# Substitutions in an antibody Fv against a Fructobacillus cysteine desulfurase

Target, a cysteine desulfurase from Fructobacillus (possibly a single domain of it): MAFSKTVTVPKDGTYQIDPQIKKFTLLDLGFMTNNAGAYVLQRPLQPDLPIDQSIKLKIVFKADLSAFKLDVVSAAGIGPVDIFDRADKADVVELYHYYLQELEERQVIKKQS

Starting Fv: VH: QVQLQESGPGLVKPSETLSLTCTVSGFSVSDYNLHWVRQAPGKGLEWLGVIGRDDLIRYNTPFTSRLTISVDTSKNQFSLKLSSVTAADTAVYYCARGGHGTLEHWGQGTLVTVSS VL: EIVLTQSPDFQSVTPKEKVTITCRASQSVGHSLHWYQQKPDQSPKLLIKHASQSASGIPSRFSGSGSGTDFTLTINSLEAEDAATYYCQQSFSLPYTFGQGTKLEIK

Backbone model:
């Protein structure tokens, strides 16, 4: 998936970078920087599995916060994974939205209606 | 086990610089936003500022001209300097580790008295 | 900056009573409101995070509620060890701000 100012998640919605996004907030929420200076967050969506075996919510912001990626990836980091067509979708989708809700409340992303 | 501990002189003369160090264990100073908070005797809590990774520093507005917060990753420490102190700066000073908007881990606090 | 106003400033209470402390924000802070307990000569201790979530190891008699501008900390069946000063803190924006505190004493 390429970096963009907006990301559409099939069967969920479209998210954009909140104009009030701040680097402080990303660090406060546990984003880590990579070698390119991008901010990376990964959160497991299957808490009953070992973390290295779980599918993950993955969010990456460019170092200058001009664009981002948002998808669900496999344990190997390969995406996108469609969480809305799984047998365990109720629990996985609930946790997925729980993580995104904090990002919205903290003015990191906004969901378009 | 996460621990933070403040250290520094307990007495500072007016007009001089208050200097404190927070020594941490159980985590790296480079991985978290690190805060300073103070409490004047018998008063409430006052947030002073934060230092995060990538030299992201924010100071509370009244302190922007006097406050410096810095980090020393090799010693796993972060520090506070407050210049031009007066009696109004007498307080217990706390360091704290931030996360998700909270300050869950605090040092024990150190009293600094500003007096001639 | 966001001003947090607590009520009451002080309350003398009997053990086993229910205690309610309120915090009002000068503008909406969503759920980014947290509660701390501070006993004499101790550092603050996080009790409730994100308006209603209990911090690790906090007794179930402590609960929080509210969103936006109006928040409540409830101590259900007060114990003697709960004599302390309680603070709310917002993290919606920097600077972080604290309420002025509510001191609870045991009758």
């Amino acid at each position: 998936m390429a970096f963009s100012k907006t990301v559409t998640v099939p069967k969920d919605g479209t998210y954009q970078i909140d104009p009030q996004i701040k680097k402080f907030t990303l660090l406060d929420l546990g984003f880590m920087t990579n070698n390119a200076g991008a901010y990376v967050l990964q959160r497991p969506l299957q808490p009953d599995l070992p973390i290295d075996q779980s599918i993950k919510l993955k969010i990456v912001f460019k170092a200058d916060l001009s664009a981002f990626k948002l998808d669900v990836v496999s344990a190997a980091g390969i995406g996108p994974v469609d969480i809305f067509d799984r047998a365990d979708k109720a629990d996985v989708v609930e946790l997925y939205h729980y993580y995104l809700q904090e990002l919205e409340e903290r003015q990191v992303i906004k969901k378009q209606s | 086990q996460v621990q933070l501990q403040e250290s520094g002189p307990g007495l500072v003369k007016p007009s001089e610089t208050l200097s404190l160090t927070c020594t941490v264990s159980g985590f790296s100073v480079s991985d978290y936003n690190l805060h300073w908070v103070r409490q004047a005797p018998g008063k409430g809590l006052e947030w002073l500022g934060v230092i995060g990774r990538d030299d992201l520093i924010r100071y509370n507005t009244p302190f922007t001209s006097r406050l410096t917060i810095s980090v020393d990753t090799s010693k796993n420490q972060f520090s506070l300097k407050l210049s031009s102190v007066t009696a109004a700066d007498t307080a217990v000073y706390y360091c704290a580790r931030g996360g998700h908007g909270t300050l869950e881990h605090w040092g024990q606090g150190t009293l600094v008295t500003v007096s001639s | 900056e966001i001003v947090l106003t607590q009520s009451p400033d002080f309350q003398s209470v009997t053990p086993k009573e229910k205690v309610t402390i309120t915090c009002r924000a000068s503008q909406s802070v969503g759920h980014s409101l947290h509660w701390y307990q501070q006993k004499p000569d101790q550092s603050p201790k996080l009790l409730i995070k994100h308006a209603s979530q209990s911090a690790s190891g906090i007794p179930s008699r402590f609960s929080g509620s509210g969103s936006g501008t109006d928040f409540t900390l409830t101590i259900n069946s007060l114990e003697a060890e709960d004599a302390a000063t309680y603070y709310c803190q917002q993290s919606f924006s920097l600077p972080y701000t604290f309420g002025q505190g509510t001191k609870l004493e045991i009758k």

Numbering is sequential along each chain. Antibody residues carry a VH or VL prefix, and all others belong to the target. Every structure here was predicted, and every binding outcome was computed from those structures rather than measured.

In the starting model, VH N33, VH V50 and VL L94 gathered around F24 on a target helix. CDR-H3 hydrogen-bonded to nearby D28, CDR-H2 reached across L27 toward the strand bearing M32, and VL H31 met E105 on another helix. This Fv was the first working design, meaning the best so far, on which each variant was built and against which it was judged.

## Design 1: VH H100F

VH H100, in CDR-H3, held D28 through main-chain hydrogen bonds, lay against L29 and E102, and hydrogen-bonded to E102. With phenylalanine there, predicted binding strength was far lower than for the working design. The variant could not be placed reliably on the target, but phenylalanine's inability to hydrogen-bond to E102 may have contributed.

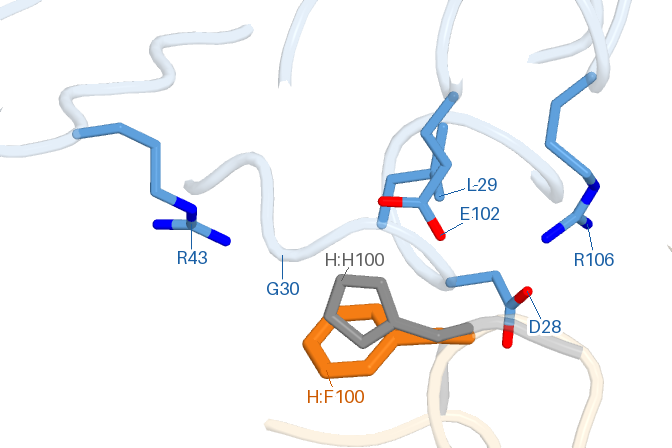
VH H100F overlaid on the working design, with the old side chain gray, the new one orange, and target residues including D28, L29 and E102 blue. Dashes in these pictures mark polar contacts in a single prediction; only those that persist from model to model count as bonds in the text.

## Design 2: VL S91D

VL S91, in CDR-L3, only grazed R106. Modeling suggested that, upon substitution to aspartate, the Fv lost much of its affinity. No dependable complex emerged. Although an acid near arginine looks attractive, the cost of partly burying its charge may have outweighed any pairing.

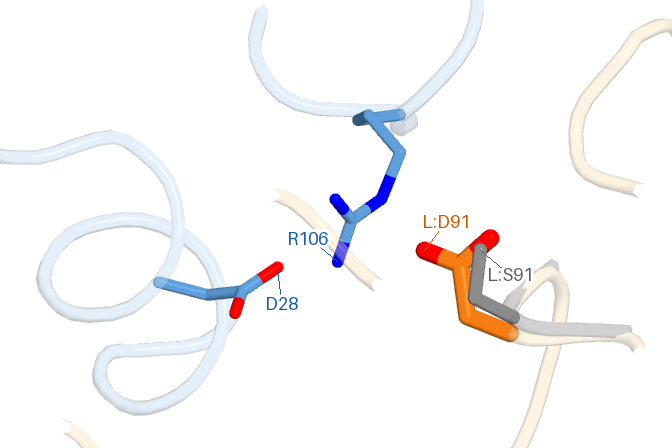
VL S91D overlaid on the working design beside target D28 and R106.

## Design 3: VH N33Y

VH N33, in CDR-H1, rested on F24 and hydrogen-bonded to its backbone. Predicted engagement of the target by the tyrosine variant waned sharply. Its binding geometry was uncertain, and the large ring plausibly did not fit so close to the helix.

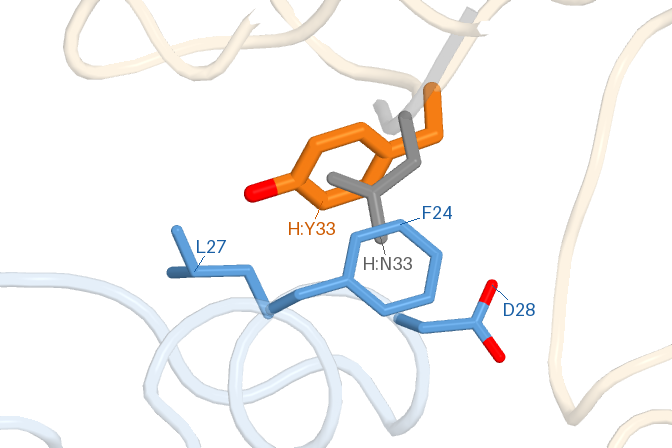
VH N33Y with target F24, L27 and D28.

## Design 4: VH R58I

VH R58, in CDR-H2, made only marginal contact with K22. The isoleucine variant was set against the working design, and its computed binding was far superior.

VH I58 settled against F24. Nearby, VH N33 moved its hydrogen bond from the backbone of F24 to that of L27, which also gained a bond from VH R53 and contact with VH D54. VH G99 lost its bond to D28, and VH H100 its packing against E102. The likely benefit was nonpolar cover for F24, perhaps helped by removing a positive charge near K22. VH R58I was carried forward.

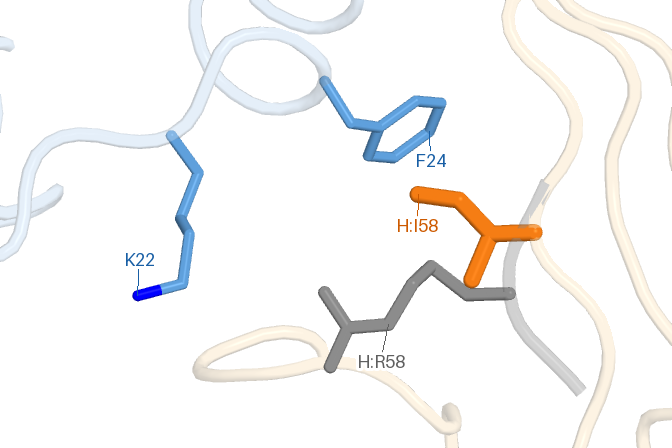
VH R58I with target K22 and F24.

## Design 5: VH R53W

VH R53, in CDR-H2, stretched over L27 and M32 and hydrogen-bonded to the backbones of L27 and F31. The takeaway for tryptophan was that predicted binding deteriorated badly. No trustworthy arrangement was found. A rigid indole probably could not reach the backbone carbonyls as arginine's flexible, donor-rich side chain did.

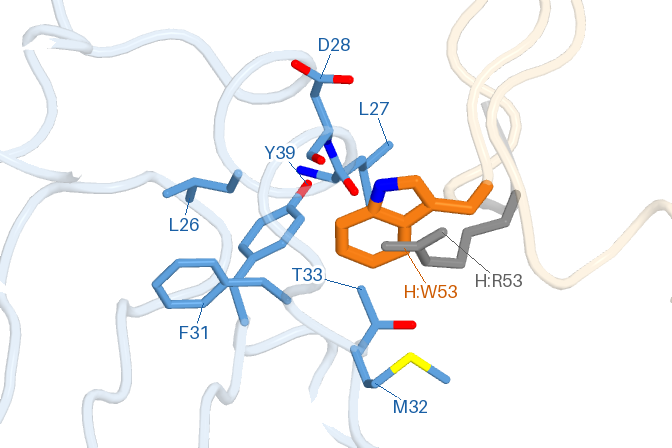
VH R53W overlaid on the working design near target L27, F31 and M32.

## Design 6: VH G101T

VH G101, in CDR-H3, hydrogen-bonded to D28 through its main chain. Modeled binding strength for the threonine variant was much lower than for the working design, and its contacts could not be assigned. Glycine permits close approaches and unusual backbone angles, either of which a branched side chain could have prevented.

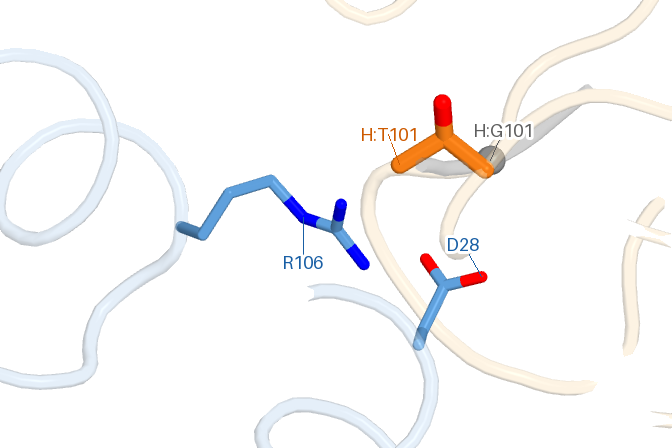
VH G101T overlaid on the working design beside target D28 and R106.

## Design 7: VH N33W/VL S91Q

VH N33 now touched F24 and L27 and bonded to the L27 backbone, while VL S91 still brushed R106. Modeling suggested that, with tryptophan and glutamine in their places, the Fv lost a great deal of affinity. The complex was poorly defined, and neither substitution could be blamed alone, although the bulky ring recalled VH N33Y.

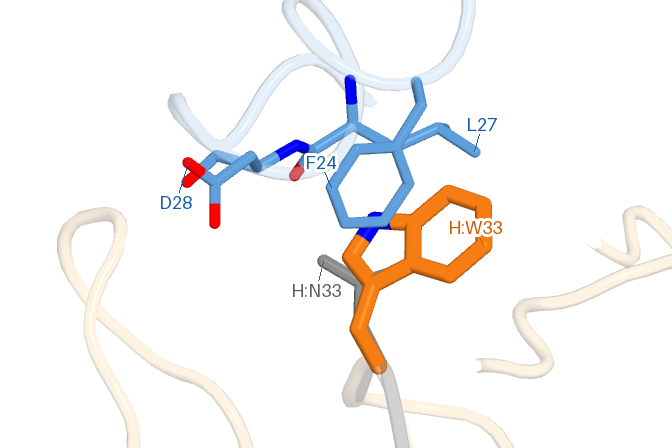
VH N33W overlaid on the working design near target F24, L27 and D28.

## Design 8: VH G101K/VL F92Q

Lysine replaced VH G101, a main-chain partner of D28, and glutamine replaced VL F92, a CDR-L3 residue lying against Q107. Computed engagement of the target waned steeply, with no reliable placement of the Fv. Crowding at D28, lost aromatic contact with Q107, or both could have been responsible.

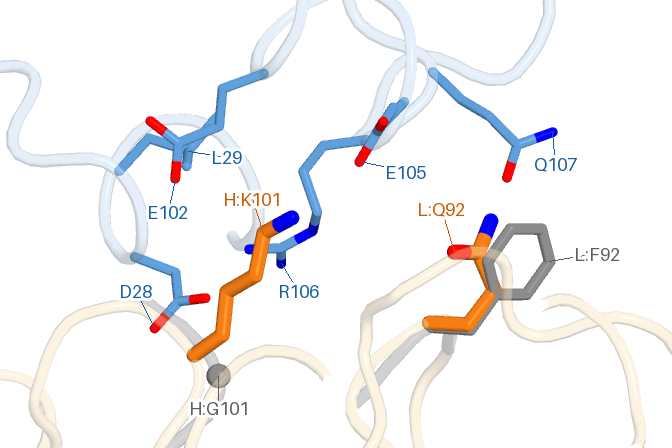
VH G101K/VL F92Q overlaid on the working design near target D28, E105, R106 and Q107.

## Design 9: VH H35P/VL Y96D

VH H35, in CDR-H1, lightly touched F24, and VL Y96, in CDR-L3, skimmed F24 and D28. Set against the working design, the double variant was far inferior in predicted binding. No clear binding mode remained. Proline may have distorted the strand supporting CDR-H1, while aspartate would have put a negative charge near both a nonpolar ring and another acid.

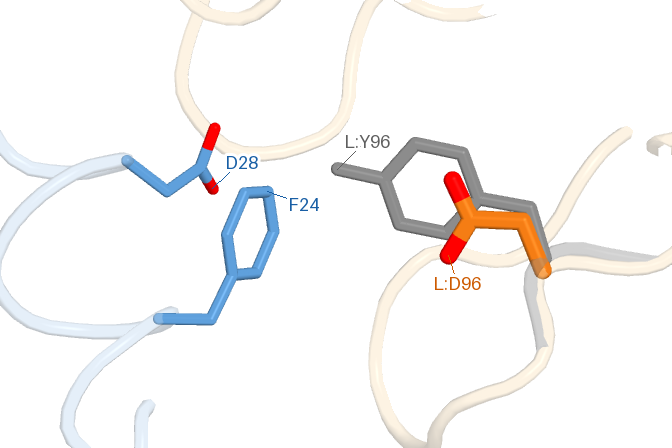
VL Y96D overlaid on the working design beside target F24 and D28.

## Design 10: VL L94F

VL L94, in CDR-L3, sat against F24. The takeaway for phenylalanine was that modeled binding deteriorated greatly.

VL F94 still met F24, but the Fv shifted on the target. VH N33 and VH R53 lost their bonds to the L27 backbone and formed others, to the F24 backbone and T33 respectively, and VH D31 came against M32. The larger ring probably pushed the interface out of register.

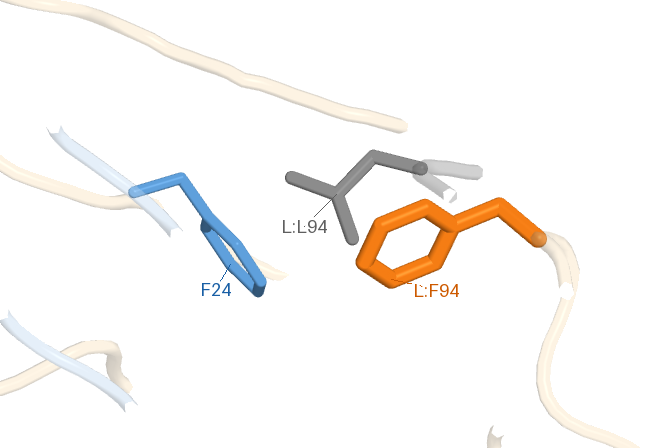
VL L94F with target F24.

## Design 11: VH H100F

This substitution was repeated with VH R58I present. VH H100 was bonded to D28 and E102 and lay against L29. Predicted binding strength for the variant was lower than for the working design.

VH F100 contacted L29 and G30 but bonded to neither acid, and VH N33 and VH L56 let go of L27. New hydrogen bonds elsewhere, to Y39, E105 and R106, evidently did not compensate. Histidine's link to E102 may have helped hold the loop's main chain against D28.

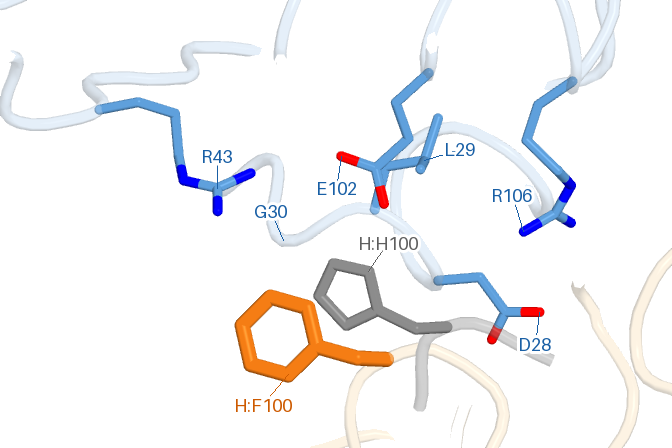
VH H100F with target D28, L29, G30 and E102.

## Design 12: VH D54R

VH D54, in CDR-H2, leaned on L27 and T33. Modeling suggested that, upon substitution to arginine, the Fv lost affinity. VH R54 made only glancing contact with T33 and G37, and the bonds from VH N33 and VH R53 to the L27 backbone disappeared. A short side chain seemed to let this loop seat better, and a positive charge beside VH R53 may also have unsettled it.

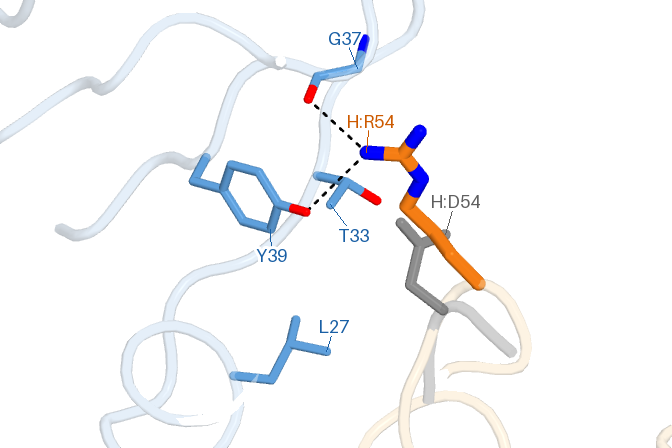
VH D54R with target L27, T33, G37 and Y39.

## Design 13: VH N33L

Leucine replaced VH N33, which contacted F24 and L27 and hydrogen-bonded to the L27 backbone. Predicted engagement of the target intensified.

VH L33 gave up that bond but fitted against F24, L27 and D28, and VL Y96 closed in on F24. Contacts of VH D54 with L27 and VH L56 with K23 were lost. Leucine is near asparagine in shape, so it probably matched this largely nonpolar patch without the bulk of tyrosine or tryptophan. VH N33L joined VH R58I in the working design.

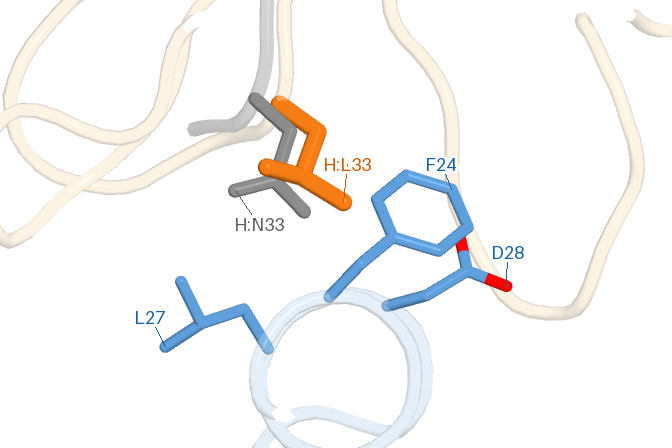
VH N33L with target F24, L27 and D28.

## Design 14: VH G101I

VH G101 retained its main-chain bond to D28 in the updated working design. Set against that design, the isoleucine variant showed far inferior computed binding. It had no well-defined position on the target. As with threonine, a branched side chain probably lacked room.

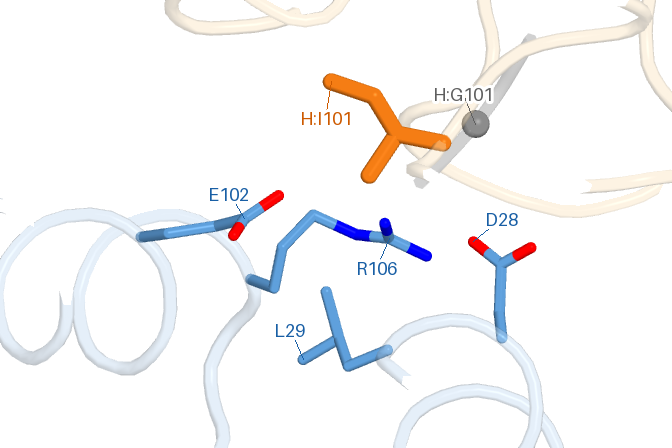
VH G101I overlaid on the working design near target D28, L29, E102 and R106.

## Design 15: VH G101R

Arginine next replaced the same D28-bonded glycine. The takeaway was that predicted binding deteriorated severely, leaving no credible complex. Nearby acidic residues did not rescue the positive side chain. With polar, nonpolar and charged replacements all faring poorly, the likeliest requirement was glycine's size or backbone freedom.

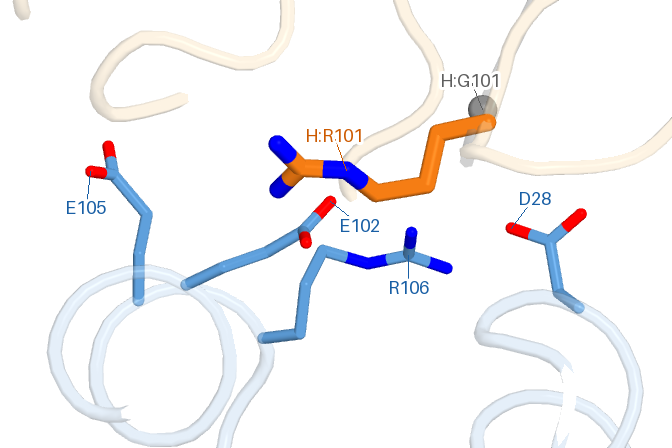
VH G101R overlaid on the working design near target D28, E102, E105 and R106.

## Design 16: VH G99D/VL Y96A

VH G99, in CDR-H3, just reached D28, and VL Y96 lay against F24. Modeled binding strength for the double variant was far lower than for the working design.

VH D99 remained at the fringe of D28, while VL A96 made no consistent target contact. VH H100 exchanged its bond to E102 for one to the L29 backbone, and VH L56 regained K23. Uncovering F24 and placing two acids together were both plausible costs, but their effects could not be separated.

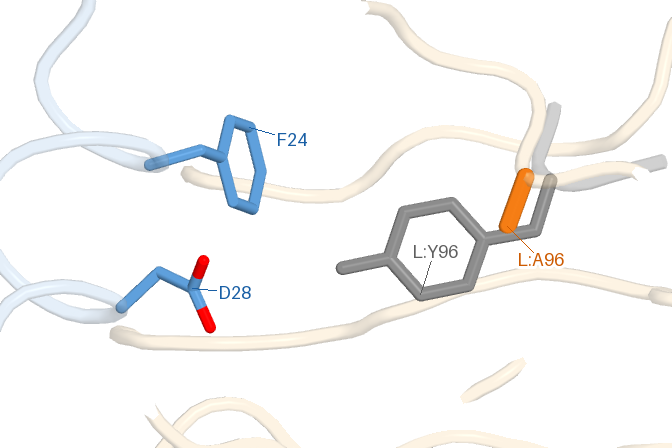
VL Y96A with target F24 and D28.

## Design 17: VL H31R/F92R

VL H31, in CDR-L1, rested on E105 and hydrogen-bonded to it through both main chain and side chain. VL F92 lay against Q107. Modeling suggested that, with arginine at both positions, the Fv gained affinity.

VL R31 kept only the main-chain bond. VL R92 formed a salt bridge with E105 and hydrogen bonds to the E105 backbone and to Q107, against which it still lay. VL S32 also gained hydrogen bonds to E105. Long, positive donors appeared to suit this acidic, polar edge, though neither substitution was tested alone. Both were carried forward.

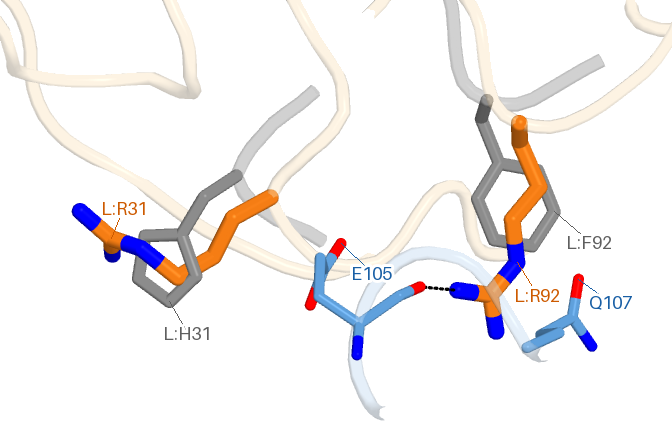
VL H31R/F92R with target E105 and Q107.

## The resulting Fv

The best design overall combined VH N33L/R58I with VL H31R/F92R. Its predicted binding was far better than that of the starting Fv, and its interface was modeled with confidence.

Final Fv: VH: QVQLQESGPGLVKPSETLSLTCTVSGFSVSDYLLHWVRQAPGKGLEWLGVIGRDDLIIYNTPFTSRLTISVDTSKNQFSLKLSSVTAADTAVYYCARGGHGTLEHWGQGTLVTVSS VL: EIVLTQSPDFQSVTPKEKVTITCRASQSVGRSLHWYQQKPDQSPKLLIKHASQSASGIPSRFSGSGSGTDFTLTINSLEAEDAATYYCQQSRSLPYTFGQGTKLEIK

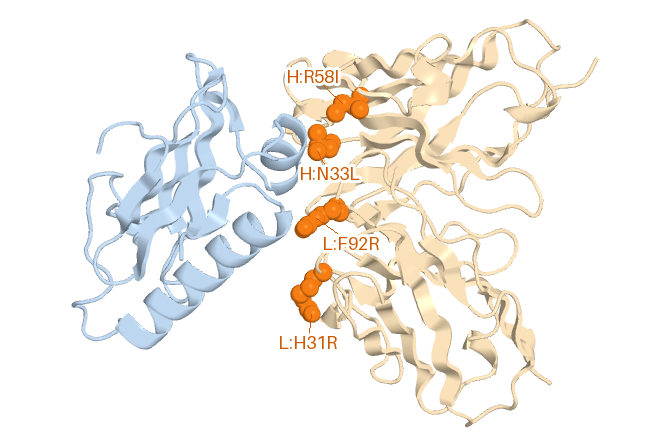
The whole final complex, with the target pale blue, the Fv pale orange, and side chains that differ from the start as orange spheres.

## What this target wants from a binder

Around target F24 and L27, the predictions favored medium-sized aliphatic side chains: leucine at VH 33 and VL 94, and isoleucine at VH 58. VH H35, VH V50, VH L56 and VL Y96 completed the enclosure of F24. Aromatic replacements at VH 33 or VL 94 were disfavored, suggesting that fit mattered as much as hydrophobicity.

At target D28, they favored close main-chain hydrogen bonding from CDR-H3, with glycine at VH 101 and a histidine at VH 100 that also reached E102. Along L27 and F31 to T33, they favored arginine at VH 53 to bond with the backbone, next to a short aspartate at VH 54. At E105 and Q107, they favored the pair of arginines at VL 31 and VL 92.

The predictions argued against adding a side chain at VH 101, and against phenylalanine at VH 100, tryptophan at VH 53, arginine at VH 54 and aspartate at VL 91. A nearby opposite charge was not enough to justify a substitution, since added charge was favored only at the edge of the site, where there seemed to be room for it.